# Mutations in a minibinder against a halobacterial cupin protein

The target was a cupin domain-containing protein from Halobacteria.

Target sequence: MARNRSQPDESRVITRPGIKMSLLATSDDTDGAWSLIENEANPGQGPAPHWHKEMIEGFYILEGKVDFEIDDEDRRAGPDEFVLVPPRRVHTFTVVSDEPARYLILVSPGGLEEYFKEIQELRAGVDEWPPSDMAPVIEVMERYDTYLPPVE

Starting binder sequence: MSLRYILRKKLRILYKIISDEIKSGEDSGFAEILKDQVEVIFAVFSLIKSDEEQKRVARRILKRIVSLSNPESLEEQQELVKNLMEALD

This is the structural model for those sequences.
């Protein structure tokens, strides 16, 4: 396990309603080369459909079942299965098991954990959810190489 | 990728989770899941329904669902999720 400092494990955990993210290796640990995050997420959890210009993601499922949509392909992944999402593929996933899913996310280049931290801070600053203006969320997404698909 | 299919799938999962909680009386974590997922649902709905009035309606429904965060409100929350699913048809 790579460690940057002797700080408590709290600096390596991001908690949101229904999801716990453990930062196994951060961008700082790898000089920007990659990040490795372990998620434990409740049924129904998952991101909006999105894509990345440069970031590649690998998902390794430890427990539960996760449905992936990658462009026009559907795939359900369970324990010990791996799903690769190359750059420029519109994708999303959803935890579909009755129990929480646990999975690893490997990303290159690193920095996905900073996106999660910044989104968490943004949510804490908003007193009405969902917000009437999504522009601030979209701005954070784009700073981290993350884009919504076009309007239909 | 069909955004309607994705959103409908997510709403069906949420509908099932709340149905299970109503039947069992046990906390399924629906309130936590909903708090995390309302922005996702709204984002996808906005990508499908670009009419500003339709987006305001969807947002109003989602705000109502979140404000109903106690066990006595589960059936109303379930009906509101159903209403969102029907709006996609």
């Amino acid at each position: 396990m790579a460690r940057n400092r002797s700080q408590p494990d709290e600096s390596r955990v991001i908690t949101r309603p229904g999801i716990k993210m453990s930062l196994l290796a951060t961008s700082d640990d790898t000089d920007g080369a990659w990040s490795l995050i372990e998620n434990e997420a409740n049924p129904g959890q998952g991101p909006a459909p999105h894509w990345h210009k440069e970031m590649i993601e690998g998902f390794y499922i430890l427990e539960g079942k996760v449905d992936f949509e990658i462009d026009d392909e559907d795939r359900r992944a369970g324990p010990d299965e791996f799903v690769l999402v190359p750059p420029r593929r519109v994708h999303t996933f959803t935890v579909v098991s009755d129990e929480p899913a646990r999975y690893l996310i490997l990303v290159s280049p690193g920095g996905l954990e900073e996106y999660f931290k910044e989104i968490q801070e943004l949510r804490a600053g908003v007193d009405e959810w969902p917000p009437s203006d999504m522009a601030p969320v979209i701005e954070v997404m784009e700073r981290y190489d993350t884009y919504l698909p076009p309007v239909e | 990728m069909s955004l309607r299919y994705i959103l409908r799938k997510k709403l069906r999962i949420l509908y099932k989770i709340i149905s299970d909680e109503i039947k069992s009386g046990e906390d399924s974590g629906f309130a936590e899941i909903l708090k995390d997922q309302v922005e996702v649902i709204f984002a996808v709905f906005s990508l499908i329904k670009s009419d500003e009035e339709q987006k305001r309606v969807a947002r109003r429904i989602l705000k109502r669902i979140v404000s109903l965060s106690n066990p006595e409100s589960l059936e109303e929350q379930q009906e509101l999720v159903k209403n969102l699913m029907e709006a996609l048809d």

All structures were computed, and every outcome rests on a prediction model's interface score rather than on measurement.

## 1. Lys10→Ala and Ala43→Gly

With Lys10→Ala in binder helix 1 and Ala43→Gly in helix 2, predicted binding was far weaker. Lys10 had hydrogen-bonded to the backbone of target Gly44, while Ala43 had only grazed target Met134. Alanine cannot make that side-chain bond, and glycine tends to destabilize helices. Either could have mattered, but no reliable pose emerged, and the starting sequence remained the working design.

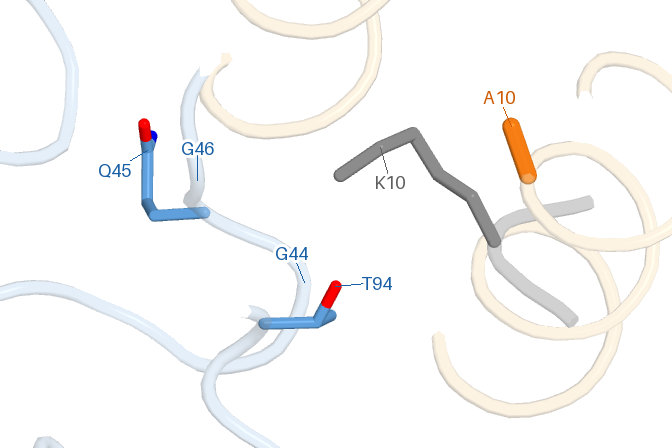
Lys10→Ala, overlaid on the earlier pose near target Gly44 and Thr94, with the old side chain gray, the new one orange and target residues blue. The close-ups each come from a single predicted structure, whose polar contacts are dashed; only those that persist from model to model count as bonds in the text.

## 2. Arg59→Glu

Arg59→Glu, in helix 3, made the modelled interface deteriorate sharply. The arginine had formed a salt bridge with target Glu128, hydrogen-bonded to the Pro130 backbone and rested against Pro130, Pro131 and Ser132. Glutamate kept no stable contact, and the binder shifted. Arginine's long reach and hydrogen-bond donors probably secured this segment of the target.

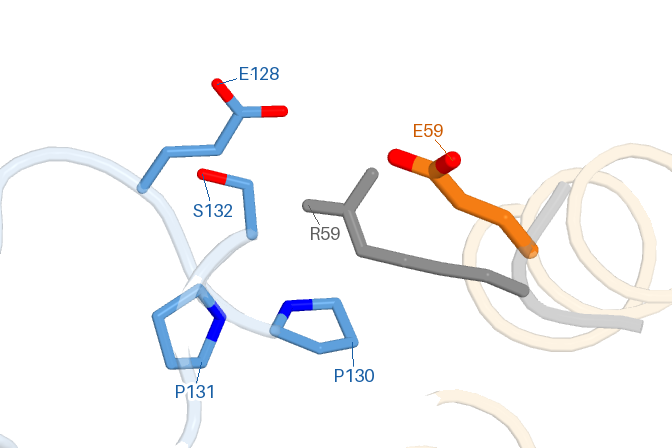
Arg59→Glu beside target Glu128, Pro130, Pro131 and Ser132.

## 3. Lys9→Asn and Ile33→Leu

The design combining Lys9→Asn in helix 1 with Ile33→Leu in helix 2 was inferior by the score. Short, neutral asparagine replaced none of the lysine's salt bridges to target Asp67 and Glu69. Leucine only brushed target Pro17, Gly18 and Pro43, whereas isoleucine had lain against Asn42. Losing the charge pairing was a plausible cause, although the mutations were not tested separately.

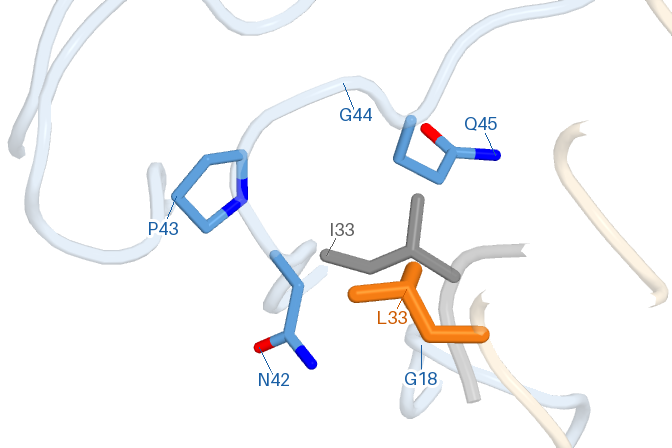
Ile33→Leu near target Gly18, Asn42 and Pro43.

## 4. Leu3→Tyr

Predicted binding was stronger after Leu3→Tyr in helix 1. Tyrosine retained leucine's contacts with target Pro49 and Glu152, reached Pro149 and hydrogen-bonded to the Pro150 backbone. Elsewhere, binder Lys10 gained a hydrogen bond to target Thr94. Aromatic rings sit well against prolines, which may explain why tyrosine suited this site. This became the working design.

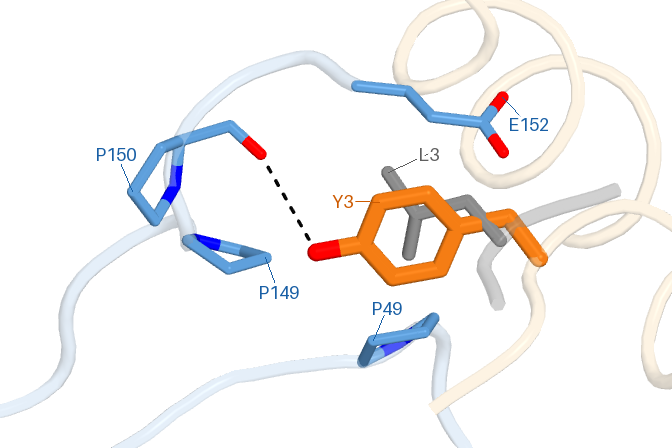
Leu3→Tyr among target Pro49, Pro149, Pro150 and Glu152.

## 5. Ile13→Lys and Gln37→Glu

Introducing Ile13→Lys in helix 1 and Gln37→Glu in helix 2 left predicted binding much weaker. Ile13 had nestled against target Pro43, Gly44 and Val96, and Gln37 had touched Gly44 and hydrogen-bonded to the Pro43 backbone. No dependable pose was obtained for the variant. Two charges probably suited this uncharged patch poorly, and glutamate lacks glutamine's donor group. Both were discarded.

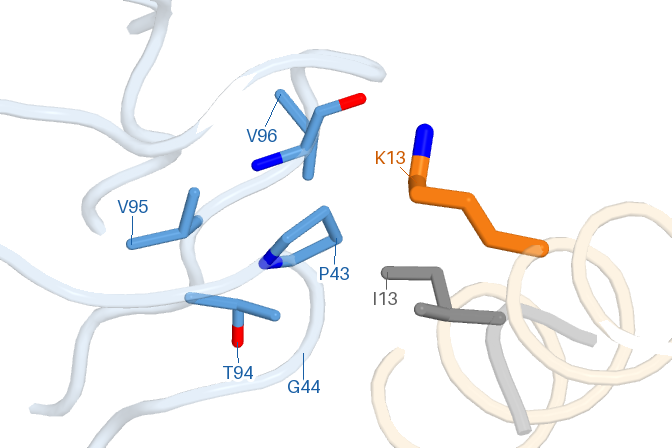
Ile13→Lys, overlaid on the earlier pose near target Pro43, Gly44 and Val96.

## 6. Ile6→His and Lys16→Tyr

The modelled interface deteriorated greatly with Ile6→His and Lys16→Tyr, both in helix 1. Isoleucine had lain against target Glu69 and Thr92. Histidine hydrogen-bonded to Glu69 and touched Pro49 but left Thr92. Tyr16 offered nothing in place of the salt bridge to target Asp98, and binder Ile13 lost target Val96. The new hydrogen bond may have been a poor exchange for nonpolar packing, though neither mutation was isolated.

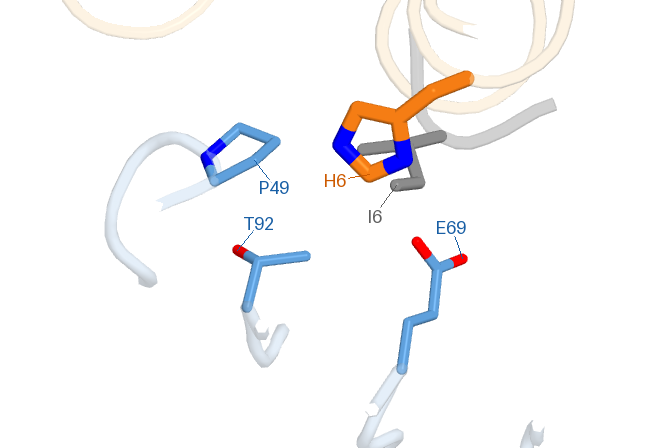
Ile6→His beside target Pro49, Glu69 and Thr92.

## 7. Tyr3→Ile and Phe42→Asn

Tyr3→Ile in helix 1, paired with Phe42→Asn in helix 2, gave a design far inferior by the score. Isoleucine touched target Pro149 and Val151 but gave up Pro49, Glu152 and the hydrogen bond to Pro150. Asn42 lost phenylalanine's contact with target Pro130. Backbone bonds from binder Met1 to target Asp71 and from binder Leu47 to target Glu152 also disappeared. Removing the tyrosine ring probably contributed, given its earlier benefit.

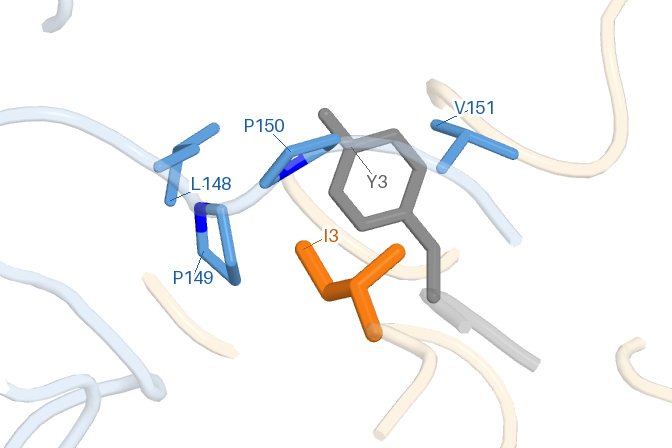
Tyr3→Ile near target Pro149, Pro150 and Val151, with the old binder overlaid on the new pose.

## 8. Arg59→Lys

Predicted binding became far weaker with Arg59→Lys in helix 3. In the working design, arginine hydrogen-bonded to the backbone of target Pro130 and touched Ser132. Lysine made no lasting contact, and binder Met1 and Tyr3 also lost interactions. Since preserving the positive charge was insufficient, the site appeared to need arginine's length or its flat guanidinium group.

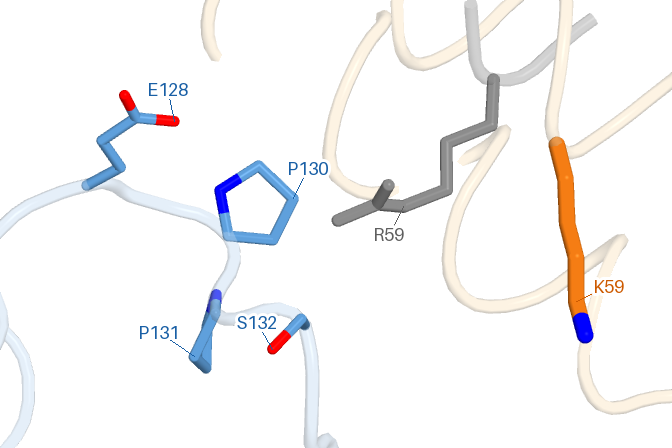
Arg59→Lys beside target Glu128, Pro130, Pro131 and Ser132.

## 9. Lys16→Met and Lys49→Trp

A large deterioration of the modelled interface followed Lys16→Met in helix 1 and Lys49→Trp in the loop after helix 2. The lysines had met target Asp98 and Glu152, respectively, but neither replacement engaged the target consistently. The binder moved, and its Met1 lost backbone bonds to target Asp71 and Asp72. Bulky, neutral tryptophan may have been a poor partner for the target's acidic C-terminus, though its share was uncertain.

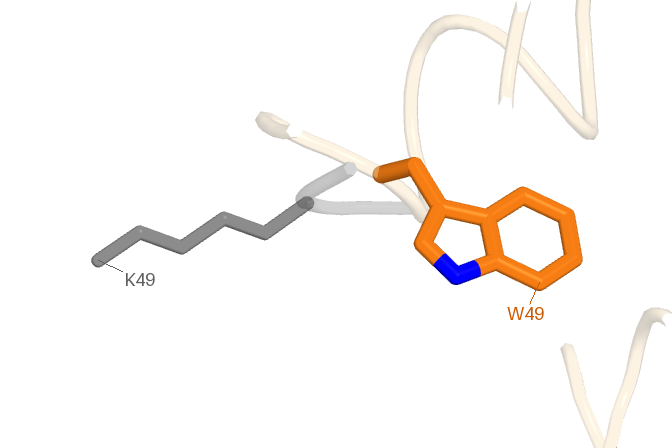
Lys49→Trp, with the old binder overlaid on the new pose and no target residue close enough to be drawn.

## 10. Ser46→Tyr

Ser46→Tyr, in helix 2, left predicted binding essentially unchanged. Serine had scarcely reached target Val151, whereas tyrosine settled against Met134 and Leu148. There was evidently room for a ring, but the contacts did not explain why the added packing brought no benefit. The working design kept serine.

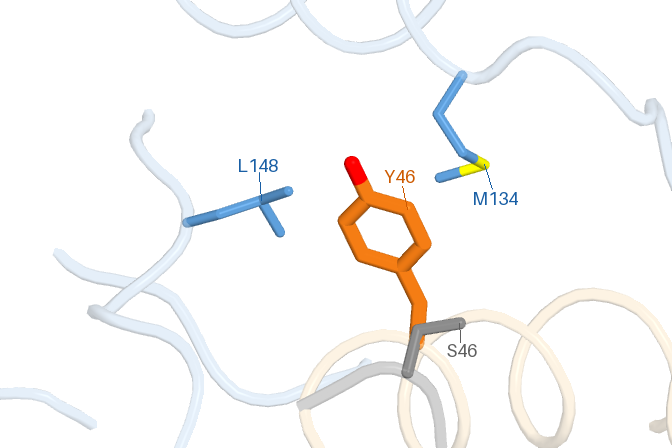
Ser46→Tyr beside target Met134 and Leu148.

## 11. Glu39→Leu and Lys49→Gly

With Glu39→Leu in helix 2 and Lys49→Gly in the following loop, the design was markedly inferior by the score. Glutamate had formed a salt bridge with target Arg123 and touched Trp129, while leucine met only Pro130. Gly49 lost the contact with target Glu152 and merely skimmed Val151. The pose shifted, separating binder Tyr3 from target Pro150 and Glu152. A second setback involving Lys49 hinted that this lysine mattered.

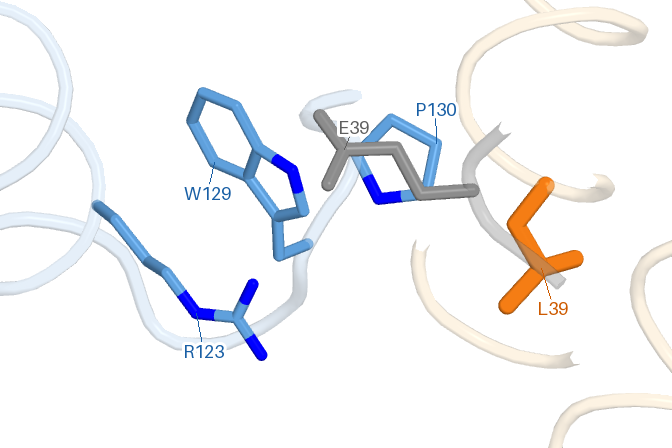
Glu39→Leu near target Arg123, Trp129 and Pro130.

## 12. Lys16→Glu and Val44→Thr

The modelled interface was about as good after Lys16→Glu in helix 1 and Val44→Thr in helix 2. Threonine, similar in shape to valine, touched target Pro49 instead of Ala48. Glu16 lost the salt bridge to target Asp98, which therefore seemed dispensable unless threonine compensated. This cast suspicion on the partner mutations in designs 6 and 9. Neither change was retained.

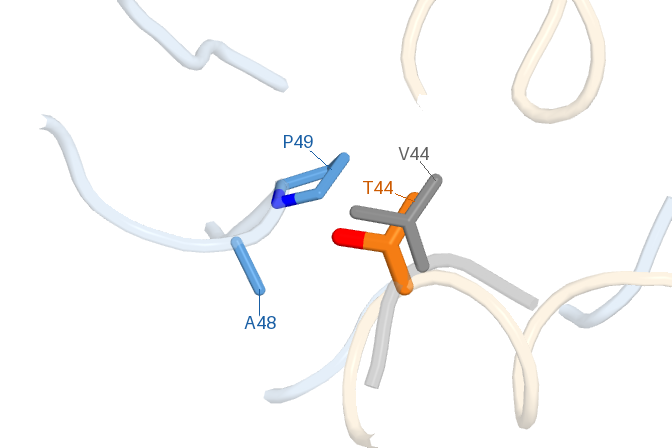
Val44→Thr beside target Ala48 and Pro49.

## 13. Glu39→Phe and Phe42→Asn

Together, Glu39→Phe and Phe42→Asn in helix 2 gave stronger predicted binding. Phe39 gave up the salt bridge to target Arg123 but spread across Trp129, Pro130, Pro131 and Met134, while Asn42 had no persistent contact. Binder Glu32 now paired with Arg123, and binder Val66 reached Pro130. Tyr3 of the binder lost its contacts with target Pro149 and Pro150, so these were apparently not essential.

Moving the ring from position 42 to 39 probably covered the nonpolar patch better, but the gain belonged to the pair. Both mutations entered the working design.

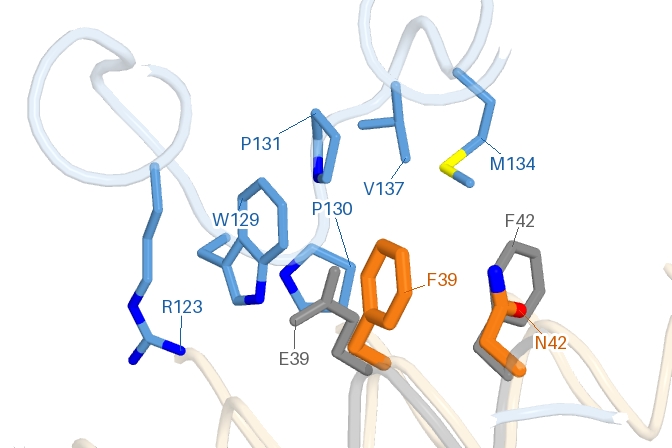
Glu39→Phe and Phe42→Asn near target Arg123, Trp129, Pro130, Pro131 and Met134.

## 14. Phe39→Leu

Phe39→Leu, in helix 2, was roughly equivalent by the score. Leucine kept target Trp129, Pro130 and Met134, losing only Pro131, which suggested that nonpolar bulk mattered more than aromaticity. The setback in design 11 therefore probably reflected Lys49→Gly or the presence of Phe42 rather than leucine alone. Phenylalanine stayed in the working design.

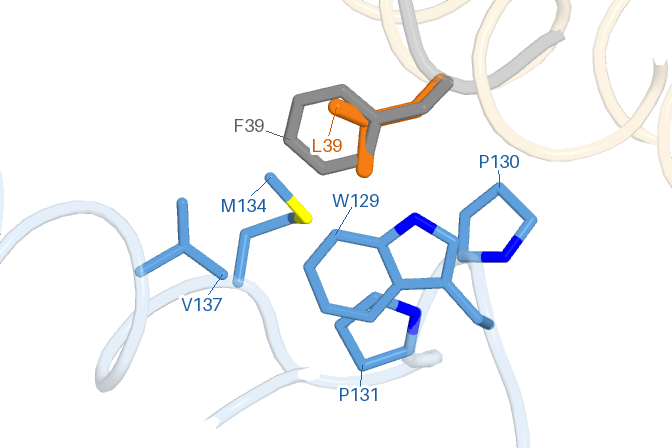
Phe39→Leu against target Trp129, Pro130, Pro131 and Met134.

## 15. Lys10→Arg

Predicted binding hardly changed with Lys10→Arg in helix 1. Lysine had hydrogen-bonded to target Thr94, whereas arginine rested against it and bonded to the backbones of Gly44, Gly46 and Pro47. Meanwhile, binder Ile6 lost target Thr92, and binder Lys9 lost packing against target Asp67 and Thr94. These gains and losses may have cancelled, and lysine was kept.

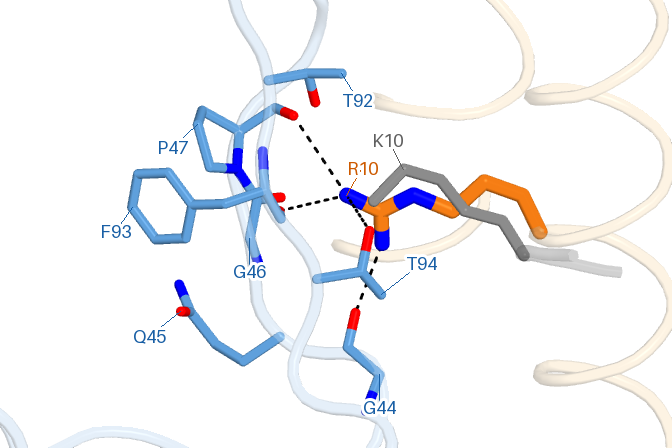
Lys10→Arg beside target Gly44, Gly46, Pro47 and Thr94.

## The resulting binder and the target's preferences

The best design overall was design 13, carrying Leu3→Tyr, Glu39→Phe and Phe42→Asn. Its interface was confidently modelled, and its predicted binding was far stronger than that of the starting binder.

Final binder sequence: MSYRYILRKKLRILYKIISDEIKSGEDSGFAEILKDQVFVINAVFSLIKSDEEQKRVARRILKRIVSLSNPESLEEQQELVKNLMEALD

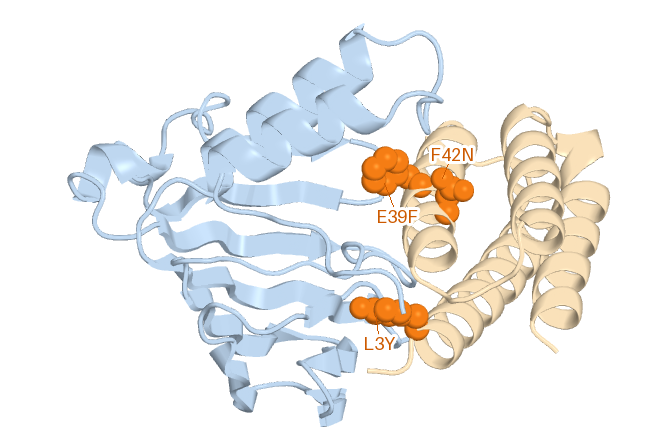
The whole final complex, with the target pale blue, the binder pale orange and side chains differing from the start as orange spheres.

The predictions favored tyrosine at binder position 3, against target Pro49 and Glu152, and arginine at 59, near target Pro130. They also favored phenylalanine or leucine at 39, alongside Asn42, to cover target Trp129, Pro130 and Met134.

Less certainly, because the evidence came from paired mutations, they favored isoleucine at binder positions 6 and 13, glutamine at 37 and lysine at 49. The same held for Lys9, facing target Asp67 and Glu69, and for a long hydrogen-bond donor, lysine or arginine, at 10. Binder positions 16, 44 and 46 appeared more permissive.

The changes to avoid, by these predictions, were replacing binder Arg59, even with lysine, and probably placing charges against target Pro43 and Gly44 or putting glycine or tryptophan at binder position 49. Added contacts alone did not ensure stronger predicted binding.